# Shaping an antibody against a DUF5615 protein

A phenylalanine on a helix, set between a lysine and an arginine, marks the binding site on the DUF5615 domain-containing protein from Cytophagia. The binder is an antibody Fv with a heavy and a light chain. All structures and outcomes here are computed predictions, with no laboratory measurement behind them.

Target sequence: MKLLLDENVDVRFKFRFENTIHEVFTVRDMEWNGIKNGKLLQLAAEKGFNAFLCVDKNLPYQQNLTTLALPVIVLNVHRNVLPSLKQLLPDLLVLLNQTLKNQVYIVG

Starting antibody: VH: EVQLVESGGGLVKPGGSLKLSCAASGFTSDINLQSWVRQTPEKRLEWVAMIYSVGGSTYYPDSVKGRFTISRDNAKNTLYLQMSSLRSEDTAMYYCARKDFRTNREYWGQGTLVTVSS VL: DIQMTQSPASQSASLGESVTITCLASQTIKYILAWYQQKPGKSPQLLIYADDLLTDGVPSRFSGSGSGTKFSFKISSLQAEDFVSYYCQQDKNNRWTFGGGTKLEIK

Modelled complex:
Amino acid sequence: MKLLLDENVDVRFKFRFENTIHEVFTVRDMEWNGIKNGKLLQLAAEKGFNAFLCVDKNLPYQQNLTTLALPVIVLNVHRNVLPSLKQLLPDLLVLLNQTLKNQVYIVG
Amino acid sequence: EVQLVESGGGLVKPGGSLKLSCAASGFTSDINLQSWVRQTPEKRLEWVAMIYSVGGSTYYPDSVKGRFTISRDNAKNTLYLQMSSLRSEDTAMYYCARKDFRTNREYWGQGTLVTVSS
Amino acid sequence: DIQMTQSPASQSASLGESVTITCLASQTIKYILAWYQQKPGKSPQLLIYADDLLTDGVPSRFSGSGSGTKFSFKISSLQAEDFVSYYCQQDKNNRWTFGGGTKLEIK
Repeated sequence: MKLLLDENVDVRFKFRFENTIHEVFTVRDMEWNGIKNGKLLQLAAEKGFNAFLCVDKNLPYQQNLTTLALPVIVLNVHRNVLPSLKQLLPDLLVLLNQTLKNQVYIVG
Repeated sequence: EVQLVESGGGLVKPGGSLKLSCAASGFTSDINLQSWVRQTPEKRLEWVAMIYSVGGSTYYPDSVKGRFTISRDNAKNTLYLQMSSLRSEDTAMYYCARKDFRTNREYWGQGTLVTVSS
Repeated sequence: DIQMTQSPASQSASLGESVTITCLASQTIKYILAWYQQKPGKSPQLLIYADDLLTDGVPSRFSGSGSGTKFSFKISSLQAEDFVSYYCQQDKNNRWTFGGGTKLEIK
């Protein structure tokens, strides 16, 4: 899958996918910093992204869930740090093996 | 095999112009950051230009802004640096570099020498 | 721009020793600090990125540490090929700045 990592996620989490079939890009890699979430998801869908990964539990509910342009995966961690995010990786990889709908998924 | 090859360096008088090229081959991703970094005779490394593949945004330090222009030709896989109003302090080895956001690898060419002297 | 103050400018050491090189940033930075090695006549090569992550193929005797404004680069058990130059680099707001470099010489 081609995955977009929100700029608030610890960027080092991107590098844990290097030995997988998944390609991860950050919002900064795309130079999409500061684009509002609705437009960001539309741009990501247009550029062929398959899912958006974030840590902000409120972010999906700031959107109209019936019109999401992209699957949104919330990484449910107590602390936004690499050790906590790394613990979610096995369950995240299981989820990413499925056909995802344009809805909110919670890992963790 | 991934390669970056710079060309177009040489001797130029102050106030002159020069265009550097960087030919790229072997890359599998079009989502990247390309840049020019120079090394002075004193061995200091200085970034002088960058361009994002997505959107084509360019950035420059104040020391070269308005005098240097980075550009690319995607059909030829070639990065350019157009230099104008050259000064003696622009004398350096000019490297092109590429950060591949897909693989997270960074690649550098071998450099091309620019000498600005009377 | 963020200034990177790298020290020492040069360092002598013997084979098998350990050395530490320091970079001080003029502002707090996070996950954007890199360390490069440059052999004579060659281009810089990335050793460490995101403050402390080793590039693939880099021997484990190289390490990076630090946070905020103070960053360290350590080479343990120095080998003959390690006596070359090293640079730190930061990448905040699409404006790269490099440390002044450290030349490592065999004693």

Numbering runs sequentially along each chain. Each mutant makes one swap in the baseline, the best design so far.

## 1. Heavy R102S

Does heavy R102S help or hurt?

Prediction: It helps.

In CDR-H3, arginine forms a salt bridge with target E23 and leans on target F25. Serine keeps only the F25 contact. Elsewhere, heavy G55 and S57 gain backbone hydrogen bonds to target E31, while light Y31 loses hydrogen bonds to target D10 and R12. The smaller residue may let the antibody settle differently. This mutant becomes the baseline.

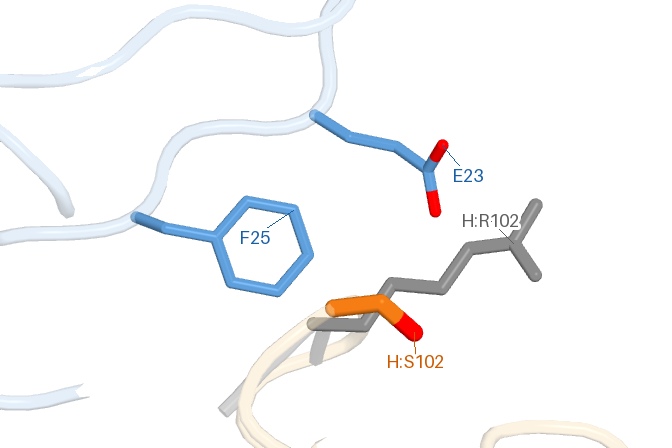
Heavy R102S beside target E23 and F25, with the old side chain gray, the new one orange and target residues blue. Dashes in these pictures mark polar contacts in a single prediction; some don't hold up in repeat predictions, and the text doesn't count them.

## 2. Light N93Y

Does the light N93Y mutant hold the target more tightly?

Prediction: Seemingly not; its grip stays similar.

This CDR-L3 asparagine only grazes target R28, whereas tyrosine lies against it. However, that arginine loses its salt bridge to light D91 and its hydrogen bond to light N94, so gains and losses may cancel. The baseline stays.

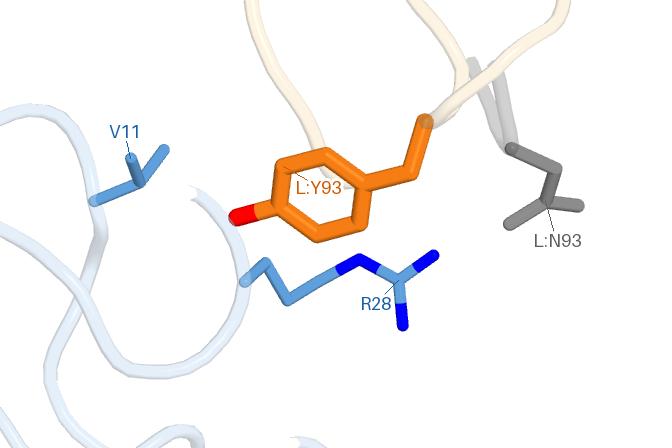
Light N93Y with target V11 and R28.

## 3. Light Y31Q

What is the expected effect of light Y31Q on binding?

Prediction: Essentially none.

The CDR-L1 tyrosine rests against target V11, while glutamine merely brushes target V11 and R28. The ring's contact therefore seems to contribute little. The swap is not kept.

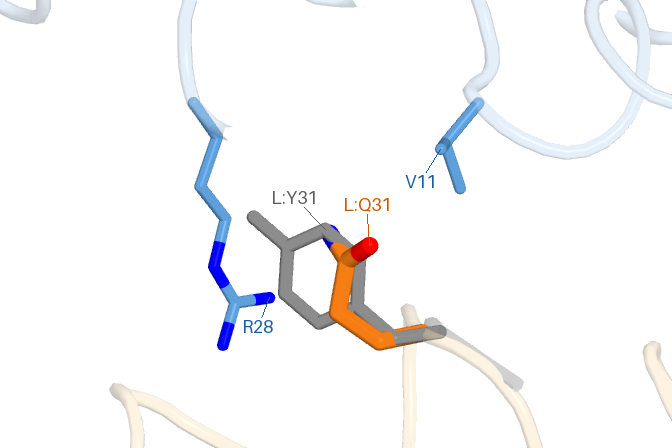
Light Y31Q with target V11 and R28.

## 4. Light D51L

What is the effect of light D51L on binding?

Prediction: Negative.

Aspartate in CDR-L2 forms a salt bridge with target R12. Uncharged leucine hardly reaches that arginine, and light I32 also loses contact with target F15. New contacts from light Y31 to target D10 and R12 apparently cannot replace the charge pair. Aspartate stays.

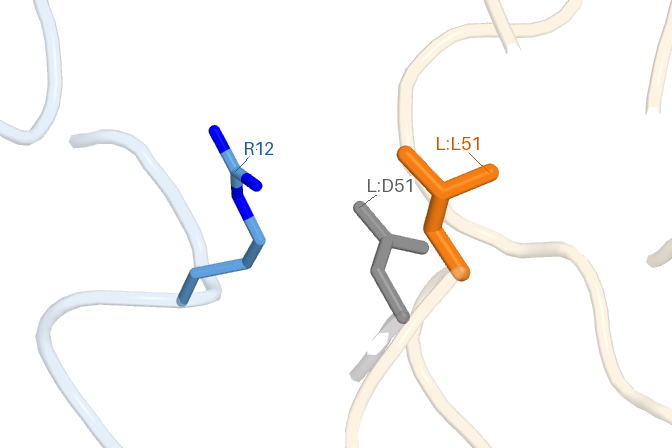
Light D51L with target R12.

## 5. Light K92G

Does light K92G help or hurt?

Prediction: It helps.

Neither lysine nor glycine at this CDR-L3 position touches the target consistently. Heavy V54 gains a backbone hydrogen bond to target E31, but the local contacts do not explain the improvement. Glycine's flexibility might let the loop relax. The swap joins the baseline.

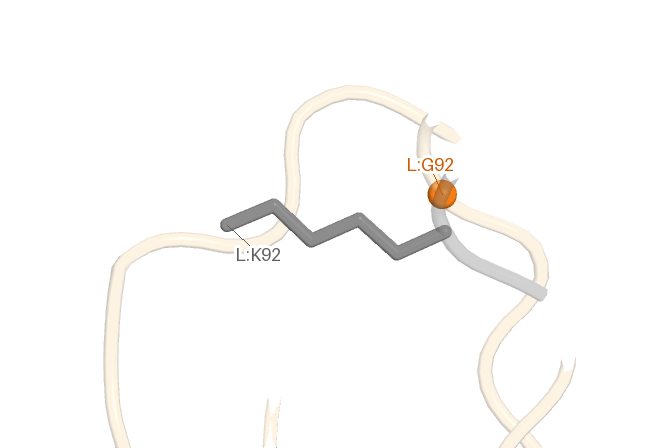
Light K92G, with no target residue close enough to draw.

## 6. Heavy S57N

Does the heavy S57N mutant hold the target more tightly?

Prediction: Seemingly not; its grip is much the same.

Both CDR-H2 side chains hydrogen-bond to target E31. With asparagine, backbone bonds from heavy positions 54, 55 and 57 to that glutamate disappear, while heavy Y59 gains a hydrogen bond to it. One polar network appears to substitute for another. Serine stays.

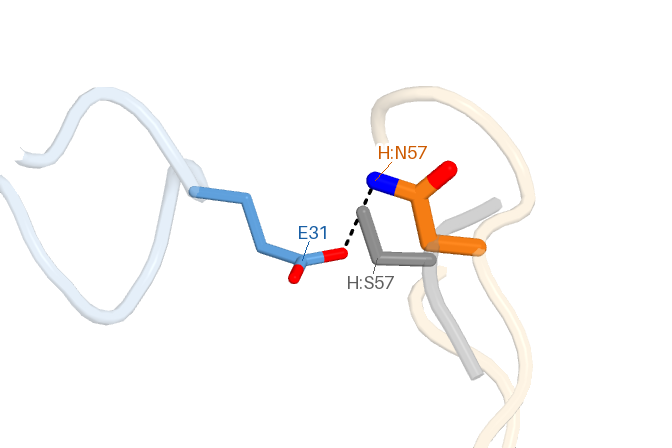
Heavy S57N with target E31.

## 7. Heavy F101N

What is the expected effect of heavy F101N on binding?

Prediction: It greatly diminishes binding.

The CDR-H3 phenylalanine lies against target F25 and D29, and its backbone hydrogen-bonds to target K14. Asparagine keeps these partners, though heavy Y52 loses touch with target D29. That alone hardly explains so large a drop; probably a small polar amide covers target F25 much less well than a ring. The swap is dropped.

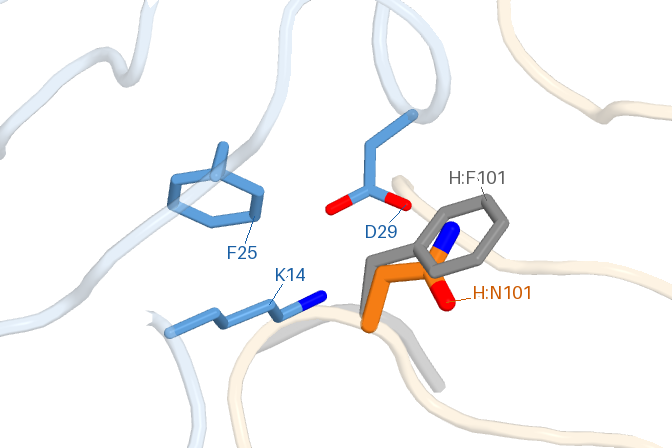
Heavy F101N with target K14, F25 and D29.

## 8. Heavy F101H

What is the effect of heavy F101H on binding?

Prediction: Negative.

Histidine also preserves the contacts with target K14, F25 and D29, and it costs less than asparagine. A flat ring may recover part of the fit, although this one is smaller and more polar than phenylalanine's. The baseline is unchanged.

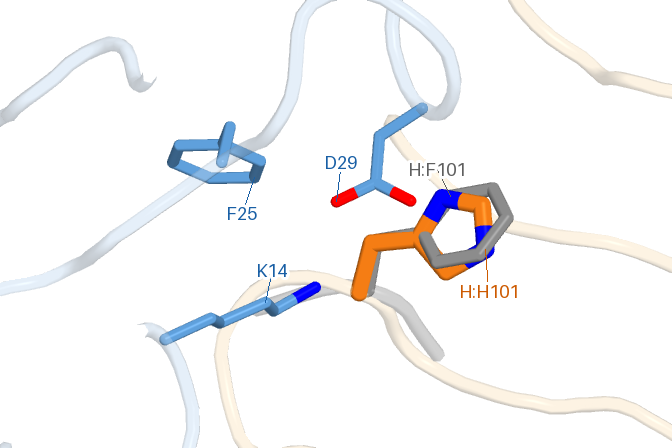
Heavy F101H with target K14, F25 and D29.

## 9. Light I32E

Does light I32E help or hurt?

Prediction: It hurts badly.

Isoleucine in CDR-L1 makes a hydrophobic contact with target F15. Glutamate trades this for a salt bridge with target R28. Meanwhile, light D56 comes near the like-charged target E18, and heavy V54 and G55 lose their backbone bonds to target E31. The new charge pair may pull the interface out of position. Isoleucine stays.

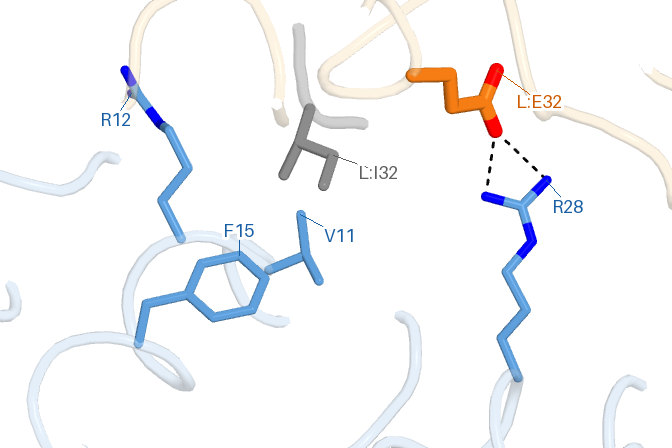
Light I32E with target V11, R12, F15 and R28.

## 10. Heavy G55L

Does the heavy G55L mutant hold the target more tightly?

Prediction: Seemingly yes.

Glycine in CDR-H2 offers target E31 only a backbone hydrogen bond. Leucine keeps it and adds a side chain that nestles against the same residue. Even glutamate has nonpolar carbons, and covering them plausibly supplies the gain. This mutant becomes the baseline.

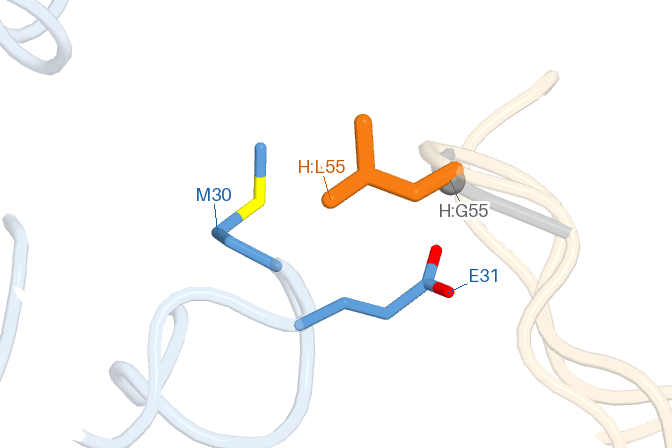
Heavy G55L with target M30 and E31.

## 11. Heavy Y52Q

What is the expected effect of heavy Y52Q on binding?

Prediction: It diminishes binding.

The CDR-H2 tyrosine spans target D29 and E31. Glutamine still touches the glutamate and hydrogen-bonds to the aspartate's backbone, but heavy V54, G56 and S57 lose their backbone bonds to target E31. The ring may brace that arrangement. Tyrosine stays.

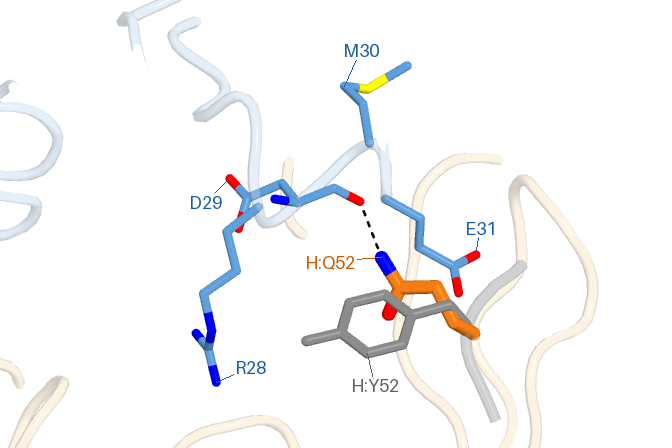
Heavy Y52Q with target R28, D29, M30 and E31.

## 12. Light D91E

What is the effect of light D91E on binding?

Prediction: Neutral.

Aspartate in CDR-L3 forms a salt bridge with target R28. The longer glutamate instead hydrogen-bonds to it through the backbone, and light N94 gains a hydrogen bond too. This arginine seems to accept various polar arrangements. The baseline stays.

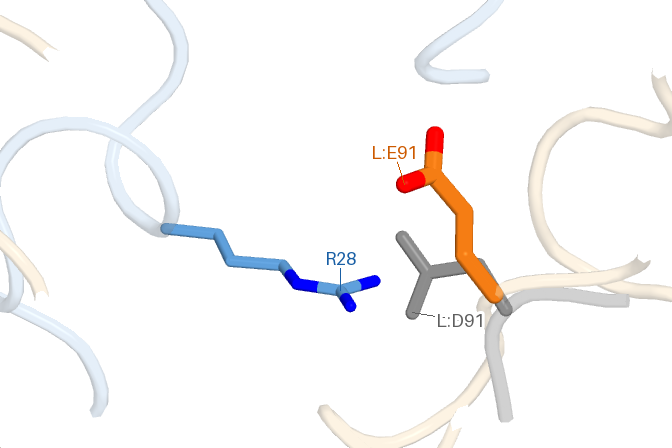
Light D91E with target R28.

## 13. Heavy L55K

Does heavy L55K help or hurt?

Prediction: Neither.

Lysine retains leucine's backbone bond and close contact with target E31, adding a hydrogen bond to that residue's backbone. Its long carbon stem probably does leucine's job, while the extra bond brings no evident benefit. Leucine stays.

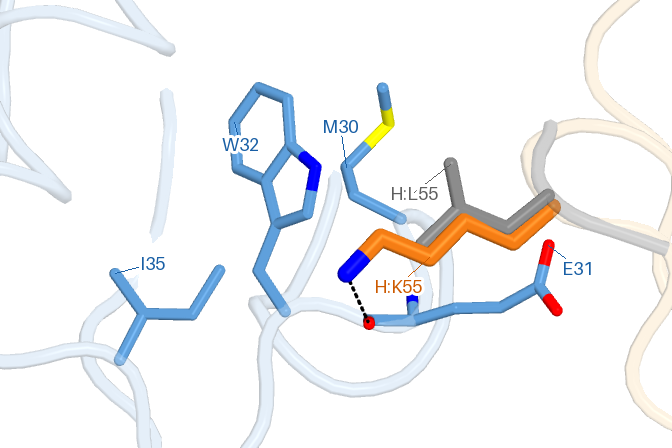
Heavy L55K with target M30, E31, W32 and I35.

## 14. Light N94D

Does the light N94D mutant hold the target more tightly?

Prediction: Seemingly not; its grip stays similar.

Aspartate turns a glancing CDR-L3 contact with target R28 into a salt bridge. Light I32 and N93 gain contacts too, but light Y49, in the framework, loses its hold on target E18. These changes may offset each other. The swap is not kept.

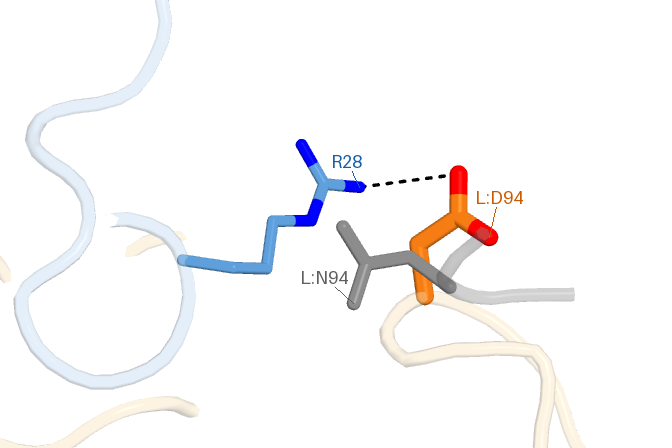
Light N94D with target R28.

## 15. Heavy F101V

What is the expected effect of heavy F101V on binding?

Prediction: It diminishes binding.

Valine still meets target F25 and D29, and makes a backbone bond to target K14 that the current baseline lacks. However, hydrogen bonds vanish between heavy S102 and target E23, and between heavy N104 and target K14 and E18. Hydrophobicity without a broad ring seems insufficient to seat CDR-H3. Phenylalanine stays.

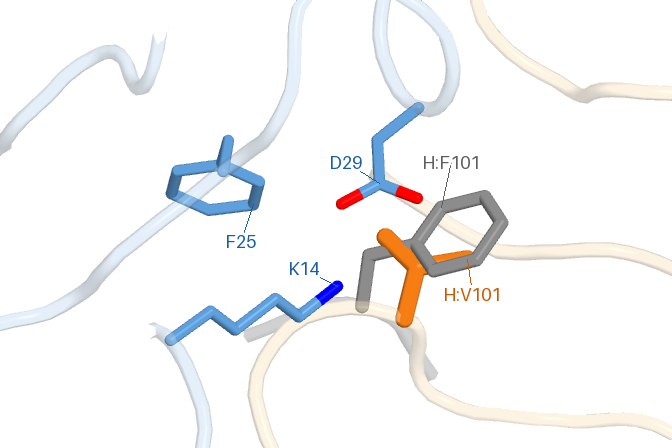
Heavy F101V with target K14, F25 and D29.

## 16. Heavy S57T

What is the effect of heavy S57T on binding?

Prediction: Neutral.

Threonine preserves serine's backbone and hydroxyl hydrogen bonds to target E31. Its extra bulk adds contact with that residue, apparently to little effect. The baseline stays.

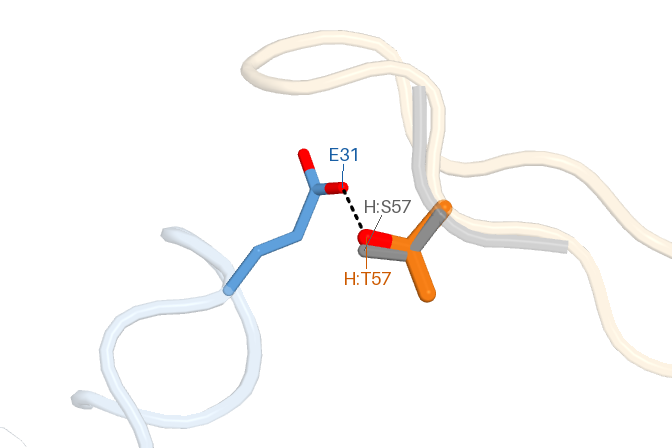
Heavy S57T with target E31.

## The resulting design

The best design carries heavy R102S, heavy G55L and light K92G. It is predicted to bind far better than the starting antibody, and its interface is modelled with confidence.

Final antibody: VH: EVQLVESGGGLVKPGGSLKLSCAASGFTSDINLQSWVRQTPEKRLEWVAMIYSVLGSTYYPDSVKGRFTISRDNAKNTLYLQMSSLRSEDTAMYYCARKDFSTNREYWGQGTLVTVSS VL: DIQMTQSPASQSASLGESVTITCLASQTIKYILAWYQQKPGKSPQLLIYADDLLTDGVPSRFSGSGSGTKFSFKISSLQAEDFVSYYCQQDGNNRWTFGGGTKLEIK

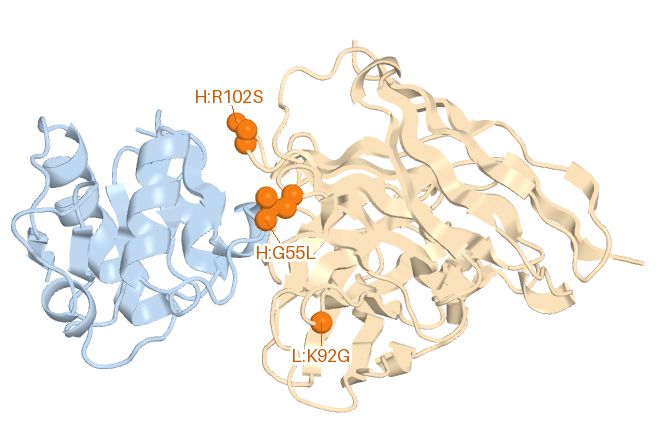
The final complex, with the target pale blue, the antibody pale orange and side chains that differ from the start as orange spheres.

## What this target wants

Against target F25 and D29, the predictions favor a large nonpolar ring at heavy 101, with a small serine preferred over arginine at heavy 102. Around target E31, they favor CDR-H2 backbone hydrogen bonds, tyrosine at heavy 52 and a side chain with a substantial carbon stem, leucine or lysine, at heavy 55. Serine, threonine and asparagine serve similarly at heavy 57.

On the light chain, they favor hydrophobic isoleucine at 32 against target F15, which light Y49, A50 and L53 also surround, and aspartate at 51 opposite target R12. Glycine is preferred over lysine at light 92, for reasons that remain unclear.

The swaps to avoid, by these predictions, are those that shrink heavy F101 or make it polar, remove the ring of heavy Y52, strip the charge from light D51 or put an acid at light 32. Extra contacts with target R28 bring no predicted gain in the mutants tried, and are a poor trade for contact with target F15.